Biochemist: This site mixes aromatic and aliphatic side chains with amides and charges of both signs, mostly on helices. How does a binder cover the greasy parts while satisfying the polar groups beside them? The target is a DUF1440 domain-containing protein from Corallococcus, possibly just one domain of it, and the binder is a 67-residue minibinder.

Target sequence: MIRWNRSLPFARPERGALLKDILIGAVGGALGTFAMNQAQALMAKLGESKQQDASPQQEPATEKAARKLAEPVGVHLEGEQKKRAGNAVHWSYGTLWGAIHGAMHERVPLAGRLFGVGFGLGLFLFGDELAVPVLGLAPPPQKVPVKTHLSALAAHLVYGTAAEGTYRVVRRALS

Starting binder: QHELAELKLREFLTNFDIMELKGAISFMEANGLDSGPLKDFYEGQKKQLAKDQADLAKVQAQIAAAQ

Backbone model:
């Protein structure tokens, strides 16, 4: 039997509670980004030959995004400054999605599903496999090796689970 | 004056990178992640921090000279 009870509205968080949830989510996203970085470093050490994070002819998506954001204002990012800007994009992206996740967590069913696996998988699919290629920041997914997709998926699952775990711990501590 | 704005952007990006590296290094040291399978990554972060700090000093001198 499928039941949808009209008398059970979504929880209506107070305005201050929404801001609190956003901030907790942002902390979760930052720590998720850190965990993702560690997982990527570990995967590179344990499972890969001595290959670059990307091929010599392939610019990381975060560095390409930084370069494209700077072009309209006449700034040409190269070398170390391009790397630093790409790193800033990377952390901003992870923190922003963590904030979004926090805003949704108490208000959208399934937002914390599977201890953050759902969040990580959703971000991987809609971010890396759809939005990033559509924006011209990476090749079409069908031209990317399966191993690269699996590594990216694993990294996003680490991100999602770390972000969810952080969110739950911090929210409990502040309740 | 275009040069000053670009120097200030370089300063901002370098400071951001320094802040992140300091946080990551401190966390790894506090949790024993500076040894074991992540040791090479930790040492790489320390090298990058030293490079960023030297670059920041250079950029700040260039900003002072341009004002």
């Amino acid at each position: 039997m499928i039941r949808w009870n009209r008398s059970l509205p979504f929880a209506r968080p107070e305005r201050g509670a929404l801001l609190k949830d956003i901030l907790i989510g942002a902390v979760g996203g930052a720590l998720g980004t850190f965990a993702m970085n560690q997982a990527q470093a570990l995967m590179a050490k344990l499972g890969e030959s001595k290959q670059q994070d990307a091929s010599p002819q392939q610019e990381p998506a975060t560095e390409k995004a930084a370069r494209k954001l700077a072009e309209p204002v006449g700034v040409h990012l190269e070398g170390e400054q391009k790397k630093r800007a790409g790193n800033a994009v990377h952390w901003s992206y992870g923190t922003l999605w963590g904030a979004i996740h926090g805003a949704m967590h108490e208000r959208v069913p399934l937002a914390g599903r599977l201890f953050g696996v759902g969040f990580g998988l959703g971000l991987f699919l809609f971010g890396d496999e759809l939005a990033v290629p559509v924006l011209g920041l990476a090749p079409p997914p069908q031209k990317v090796p399966v191993k690269t997709h699996l590594s990216a998926l694993a990294a996003h699952l680490v991100y999602g689970t770390a972000a969810e775990g952080t969110y739950r711990v911090v929210r409990r501590a502040l309740s | 004056q275009h040069e000053l704005a670009e120097l200030k952007l370089r300063e901002f990006l370098t400071n951001f990178d320094i802040m992140e590296l300091k946080g990551a290094i401190s966390f790894m040291e506090a949790n024993g992640l500076d040894s074991g399978p992540l040791k090479d990554f930790y040492e790489g972060q320390k090298k990058q921090l030293a490079k960023d700090q030297a670059d920041l000093a250079k950029v700040q001198a260039q900003i002072a000279a341009a004002q």

Structural biologist: Every statement about binding comes from a computed assessment of a predicted structure, with nothing measured. The binder presents two helices and a connecting loop. Each design is compared with the parent sequence, meaning the best one so far.

Biochemist: What happens with Glu20→Ile + Leu38→Tyr, in the first helix and the loop?

Structural biologist: The modelled interface deteriorates sharply. Isoleucine still lies against the target's Trp91 but cannot make the glutamate's hydrogen bond to Asn87. Tyrosine only grazes target Gln38, whereas leucine packed against Ala41 and Leu42, and binder Pro37 also loses Leu42. Either substitution could be responsible.

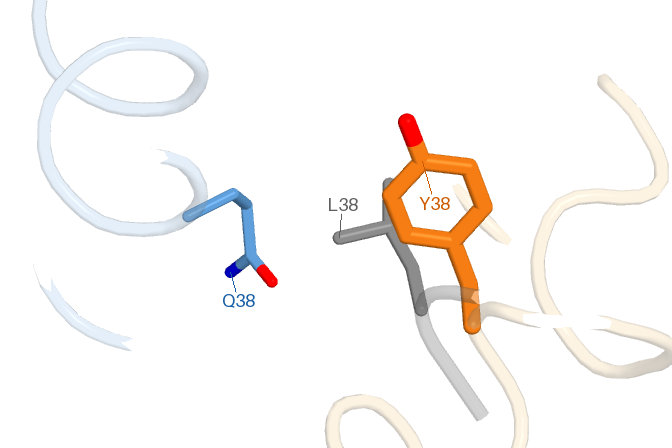
Leu38→Tyr near target Gln38, with the old binder laid onto the new pose; close-ups show the old side chain gray, the new one orange and target residues blue. Throughout, dashed lines are the polar contacts of just the one model drawn; the discussion ignores those that don't recur across predictions.

Biochemist: And Arg10→Phe + Leu13→Glu, both in the first helix?

Structural biologist: Predicted affinity decreases greatly, and the binder cannot be placed reliably. In the parent sequence, Arg10 rests on the target's Gln81 and Leu13 on its Ala85. A carboxylate against that methyl group is plausibly costly, though the phenylalanine may contribute too.

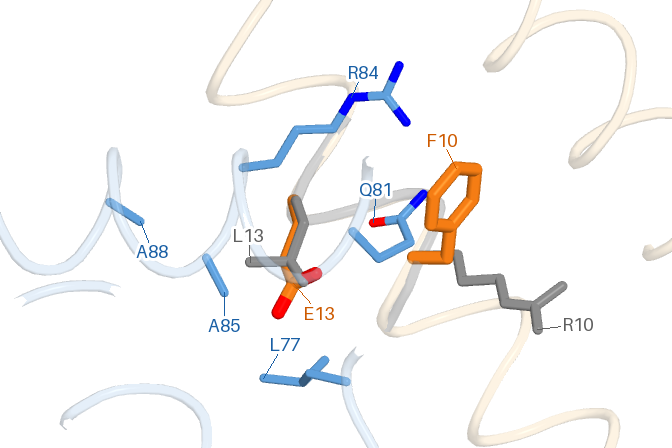
Leu13→Glu and Arg10→Phe laid onto the earlier pose, near target Gln81, Arg84 and Ala85.

Biochemist: What about Thr14→Glu alone, in the same helix?

Structural biologist: This also brings a large decrease in predicted affinity, with no trustworthy pose. Threonine hydrogen-bonds to target Gln81. Glutamate is longer and cannot donate a hydrogen bond as a hydroxyl can, and its charge might be repelled by the target's nearby Glu80.

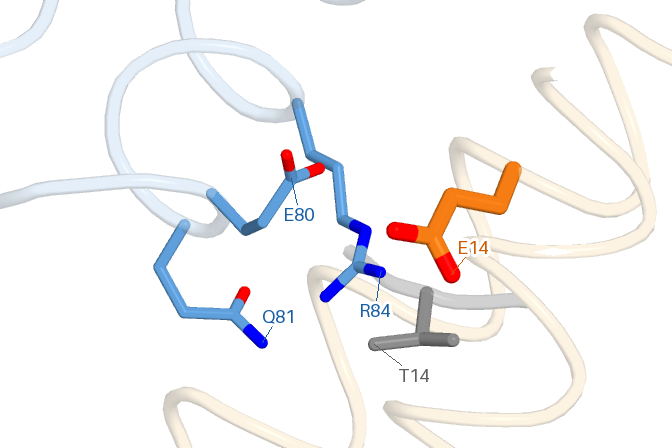
Thr14→Glu laid onto the earlier pose, with target Glu80, Gln81 and Arg84.

Biochemist: How does Lys51→Arg fare in the second helix?

Structural biologist: The modelled interface deteriorates. Lysine packs against target Glu80, while arginine only brushes Glu80 and Arg84. The charge is the same, so perhaps the broad guanidinium fits less well than the slender lysine.

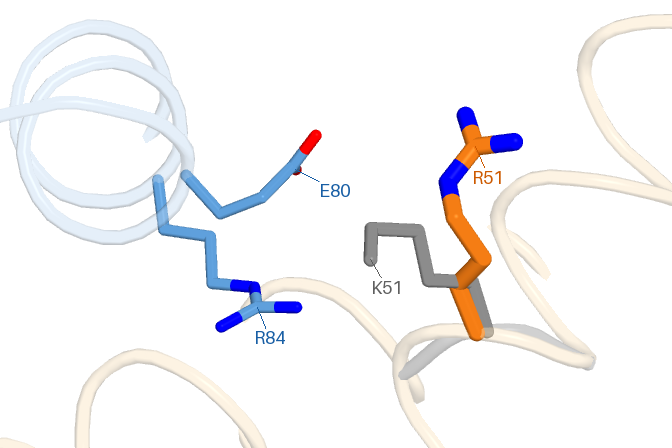
Lys51→Arg beside target Glu80 and Arg84.

Biochemist: Suppose both helices change, with Arg10→Lys + Lys51→Asp?

Structural biologist: Predicted affinity decreases. Lys10 keeps the contact with target Gln81, but Asp51 has no lasting partner, and binder Pro37 leaves target Leu42. A short acid seems a poor match for the target's Glu80, although this design doesn't isolate that effect.

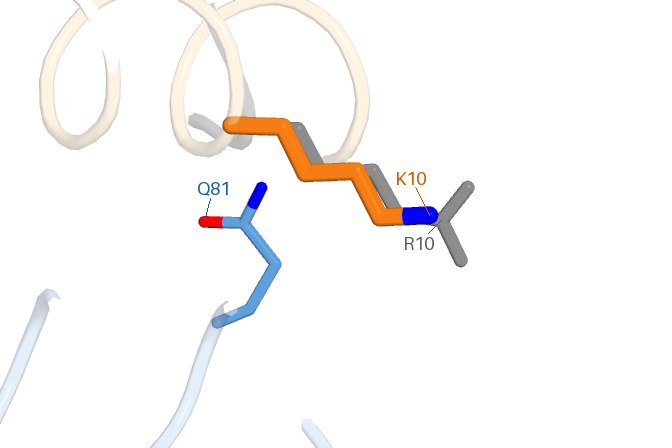
Arg10→Lys beside target Gln81.

Biochemist: What does Arg10→Val do by itself?

Structural biologist: It decreases predicted affinity. Valine still packs on target Gln81, so the contacts don't explain the loss. Its shorter reach, or the reluctance of β-branched residues to form helices, might matter.

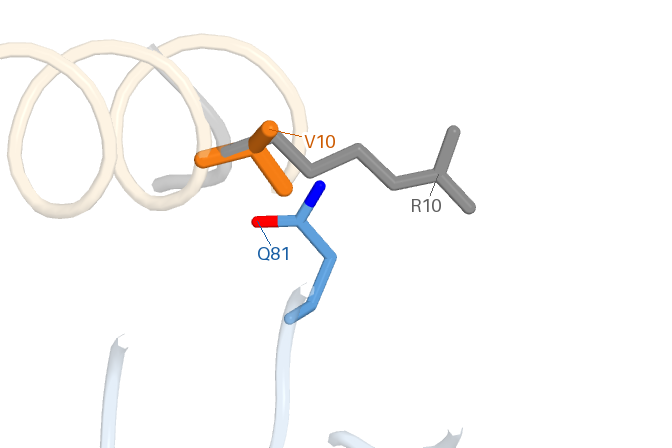
Arg10→Val next to target Gln81.

Biochemist: And Phe16→Thr + Leu38→Ala, in the first helix and the loop?

Structural biologist: The modelled interface deteriorates severely, leaving the binder's position uncertain. Phe16 covered the target's Ala88 and Trp91, and Leu38 its Ala41 and Leu42. Shrinking both probably removes too much nonpolar surface, but their shares can't be separated.

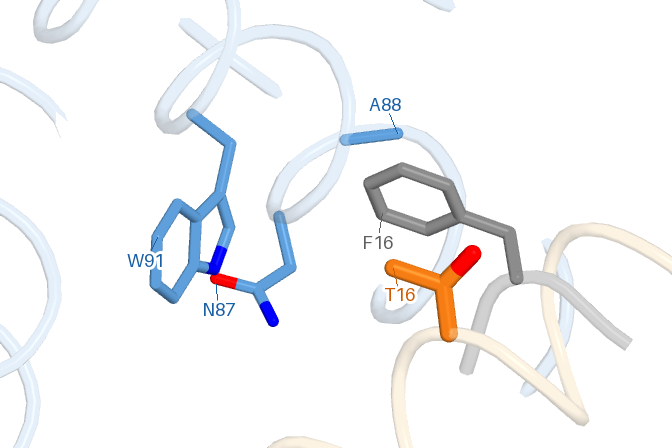
Phe16→Thr with target Asn87, Ala88 and Trp91.

Biochemist: What comes of Phe16→Met?

Structural biologist: The modelled interface improves, and this becomes the parent sequence. Methionine packs against target Ala88 and Trp91, as the ring did. Elsewhere, binder Leu13 gains packing and Thr14 a hydrogen bond with target Arg84, while binder Glu20 reaches target Phe34. In exchange, binder Asp17 loses its hydrogen bond to target Asn87, and binder Phe27 and Pro37 lose target Phe34 and Leu42, respectively. A flexible nonpolar chain may let the helix settle differently.

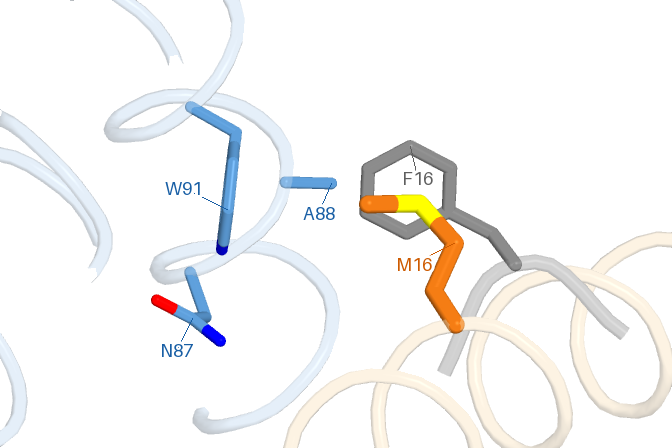
Phe16→Met with target Asn87, Ala88 and Trp91.

Biochemist: With Met16 in place, what about Glu6→Asn + Phe41→Trp, one in each helix?

Structural biologist: Predicted affinity decreases. Glu6 rests on Val75 in a target loop, which the shorter asparagine hardly reaches. Phe41 lies against the target's Ala41, Leu42 and Lys45; tryptophan keeps Ala41 but trades the other two for Gln38. Either altered fit could account for the decrease.

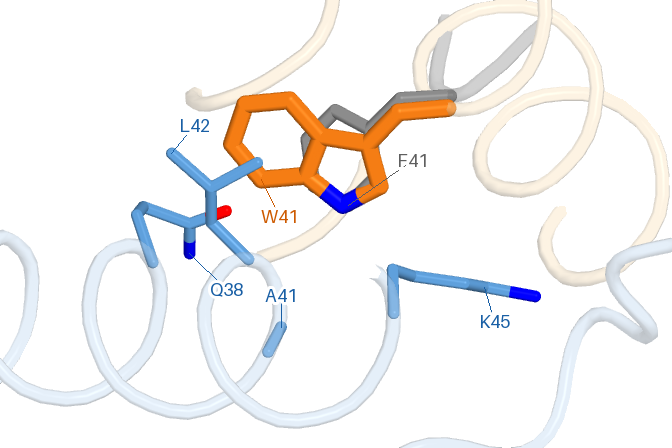
Phe41→Trp among target Gln38, Ala41, Leu42 and Lys45.

Biochemist: And Ala30→Lys, toward the end of the first helix?

Structural biologist: Predicted affinity is essentially unchanged, and the parent sequence stays. Neither side chain holds a contact with the target, which probably explains why the added length and charge are tolerated.

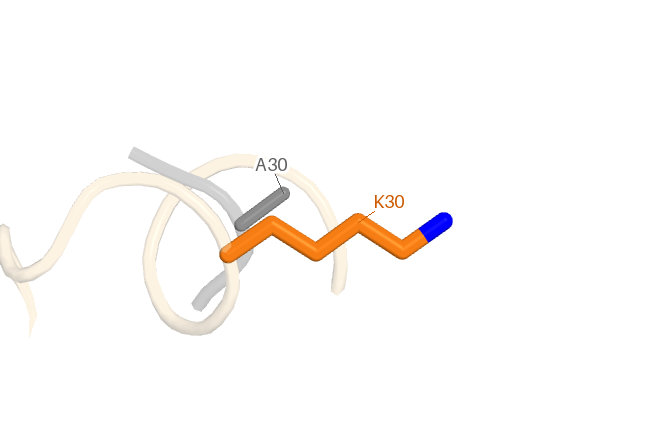
Ala30→Lys, with no target residue close enough to draw.

Biochemist: How about Asp55→His in the second helix?

Structural biologist: Here the modelled interface deteriorates. Aspartate forms a salt bridge with target Arg84, which the largely neutral histidine scarcely touches. Binder Asp17 picks up a salt bridge to that arginine and a hydrogen bond to target Asn87, while binder Thr14 loses its bond to the arginine. The rearrangement apparently fails to replace the original ion pair.

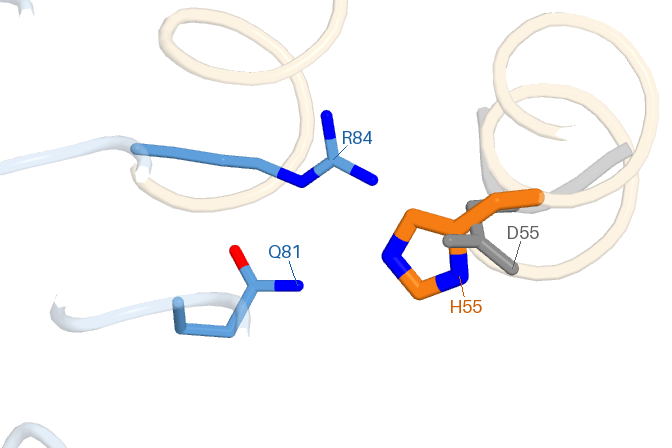
Asp55→His near target Gln81 and Arg84.

Biochemist: What is the result of Phe41→Met?

Structural biologist: A decrease in predicted affinity. Methionine keeps target Ala41 but lets go of Leu42 and Lys45. Binder Asp40 gains a salt bridge to target Lys45, and binder Gln48 a hydrogen bond to target Glu80, but binder Thr14 and Glu20 lose hydrogen bonds to target Arg84 and Gln38, respectively. The phenyl ring seems to span this patch better than either methionine or tryptophan.

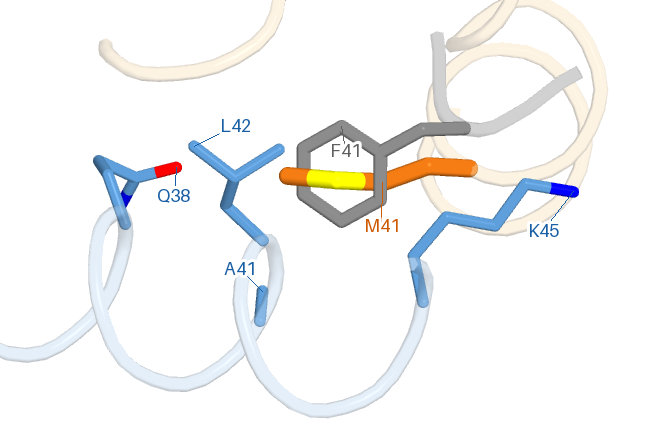
Phe41→Met among target Gln38, Ala41, Leu42 and Lys45.

Biochemist: And Leu38→Gly + Gly44→Ala, in the loop and second helix?

Structural biologist: The modelled interface deteriorates. Glycine gives up the leucine's packing on target Leu42, while Ala44 makes only a glancing contact with target Lys45, where glycine had no steady one. The lost nonpolar contact is a likely cause, though neither substitution appears alone.

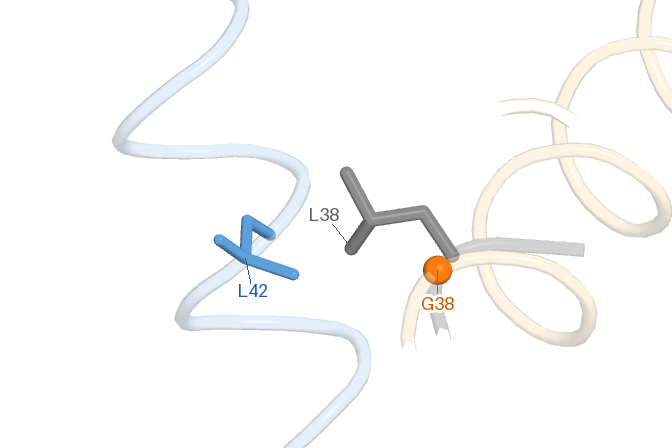
Leu38→Gly opposite target Leu42.

Biochemist: What about Gly23→Ala + Gln45→Lys, one in each helix?

Structural biologist: Predicted affinity increases, and both substitutions pass into the parent sequence. Gly23 only skimmed target Phe34, and alanine now packs against that ring; it also generally favors a helix more than glycine does. The binder's new Lys45 hydrogen-bonds to target Gln38, which the glutamine hardly reached. Both changes look useful, but the credit belongs to the pair.

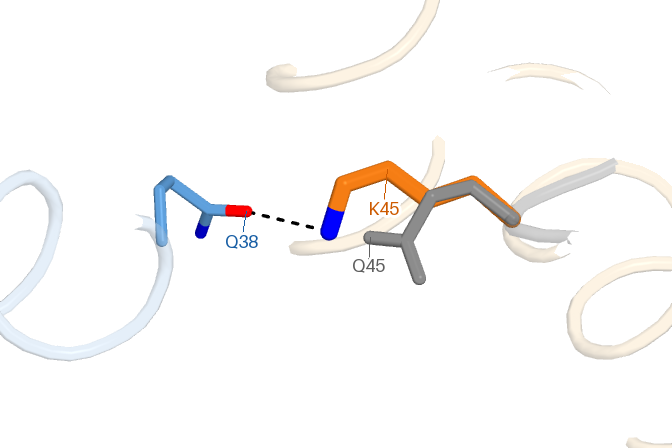
Binder Gln45→Lys beside target Gln38.

Biochemist: How does Leu38→Met do in the loop?

Structural biologist: The modelled interface holds about level, so leucine stays. Both residues pack on target Leu42, suggesting that a nonpolar chain of roughly this size is enough.

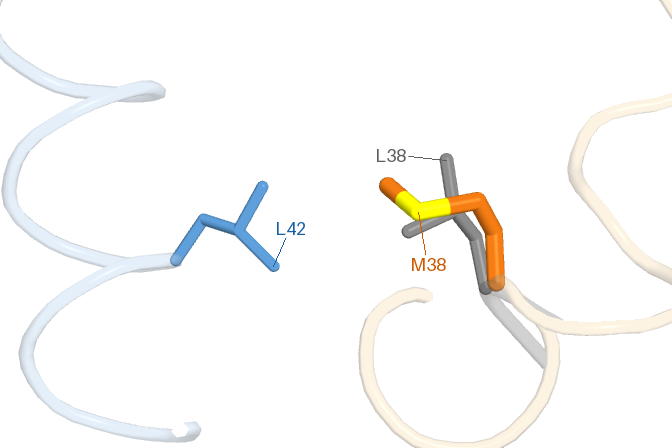
Leu38→Met against target Leu42.

Biochemist: And Glu6→Trp + Glu20→Ala in the first helix?

Structural biologist: Predicted affinity decreases steeply, and no dependable pose emerges. In this parent sequence, Glu20 hydrogen-bonds to the target's Asn37, Gln38, Asn87 and Trp91, and packs against Phe34, Asn37 and Trp91. Alanine cannot supply that network, although a bulky tryptophan replacing Glu6 beside target Val75 could also be disruptive.

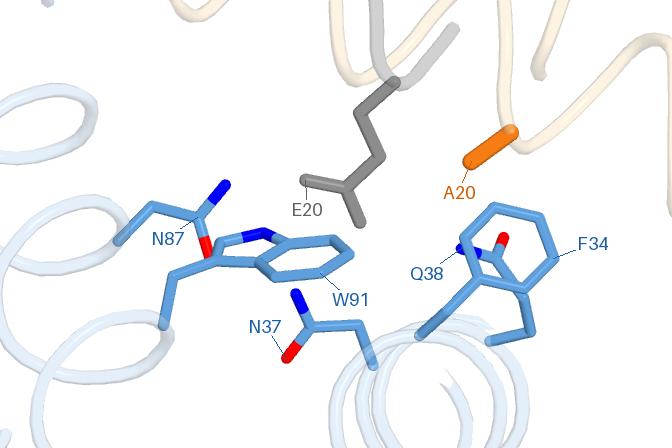
Glu20→Ala laid onto the earlier pose, with target Phe34, Asn37, Gln38, Asn87 and Trp91.

Biochemist: What follows from Leu13→Tyr + Lys45→Ser in the binder's two helices?

Structural biologist: The modelled interface deteriorates drastically, again without a credible placement. Leu13 fits against target Arg84 and Ala85, where tyrosine may be too large. Serine is probably too short to keep the lysine's hydrogen bond to target Gln38. Either or both may be at fault.

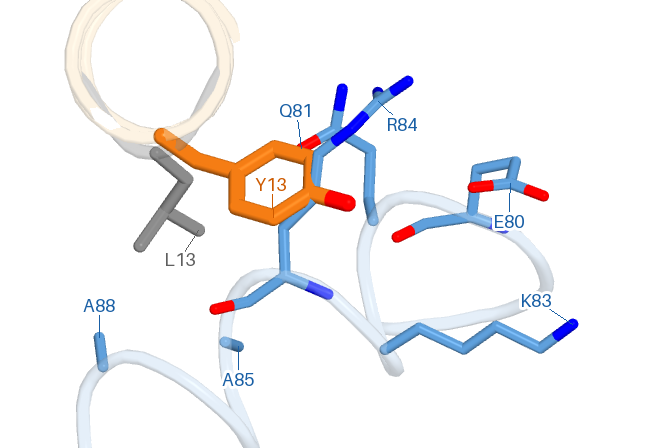
Leu13→Tyr laid onto the earlier pose, near target Arg84, Ala85 and Ala88.

Biochemist: And Arg10→Gln + Ala23→Met in the first helix?

Structural biologist: Predicted affinity hardly moves, and neither substitution is kept. Gln10 still packs on target Gln81 and Met23 on target Phe34, although binder Thr14 loses its hydrogen bond to Gln81. Both positions may have some latitude, unless opposing effects cancel.

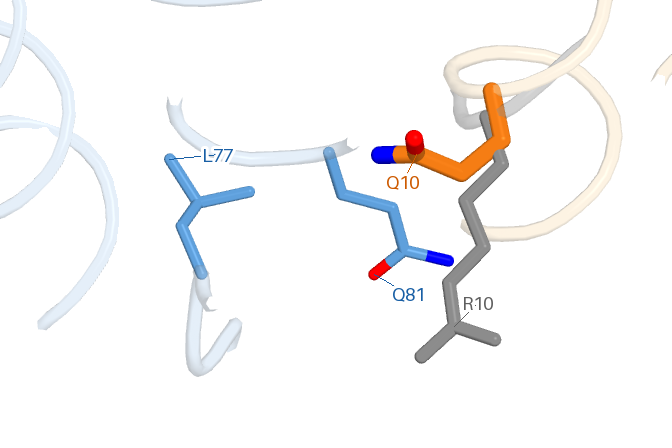
Arg10→Gln near target Leu77 and Gln81.

Biochemist: Which design comes out best overall?

Structural biologist: The one carrying Phe16→Met + Gly23→Ala + Gln45→Lys. Its predicted affinity is far higher than the starting binder's, and its interface is modelled with confidence.

Final binder: QHELAELKLREFLTNMDIMELKAAISFMEANGLDSGPLKDFYEGKKKQLAKDQADLAKVQAQIAAAQ

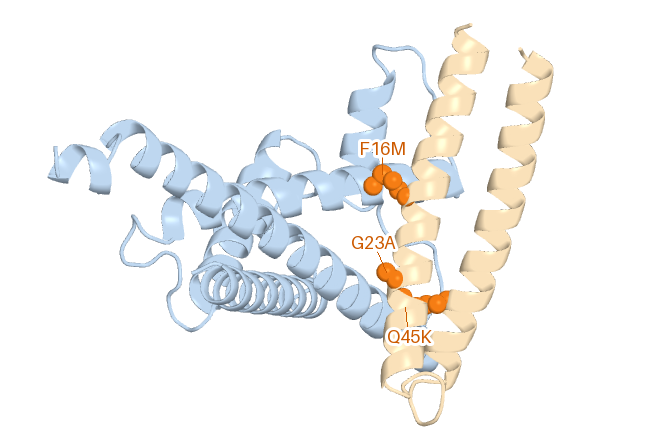
The final complex, with the target pale blue, the binder pale orange and side chains that differ from the start as orange spheres.

Biochemist: So what does this target want from a binder?

Structural biologist: The predictions favor closely fitted nonpolar side chains interspersed with specific polar partners. On the binder's first helix, that means leucine at 13 against target Arg84 and Ala85, methionine at 16 against Ala88, and alanine at 23 against Phe34. Threonine at 14 bonds to target Gln81, and glutamate at 20 engages the target's amides and Trp91. Longer polar chains appear to suit binder positions 6 and 10, facing target Val75 and Gln81.

In the loop, leucine or methionine at 38 covers target Leu42. On the second helix, the predictions favor phenylalanine at 41 over target Ala41 and Leu42, lysine at 45 reaching Gln38, lysine at 51 beside Glu80, and aspartate at 55 paired with Arg84.

They disfavor valine at binder position 10, glutamate at 14, methionine at 41, arginine at 51 and histidine at 55. Removing the carboxylate at 20, putting charge or an aromatic ring at 13, and using tiny residues or tyrosine at 38 also look risky, though that evidence comes only from paired substitutions.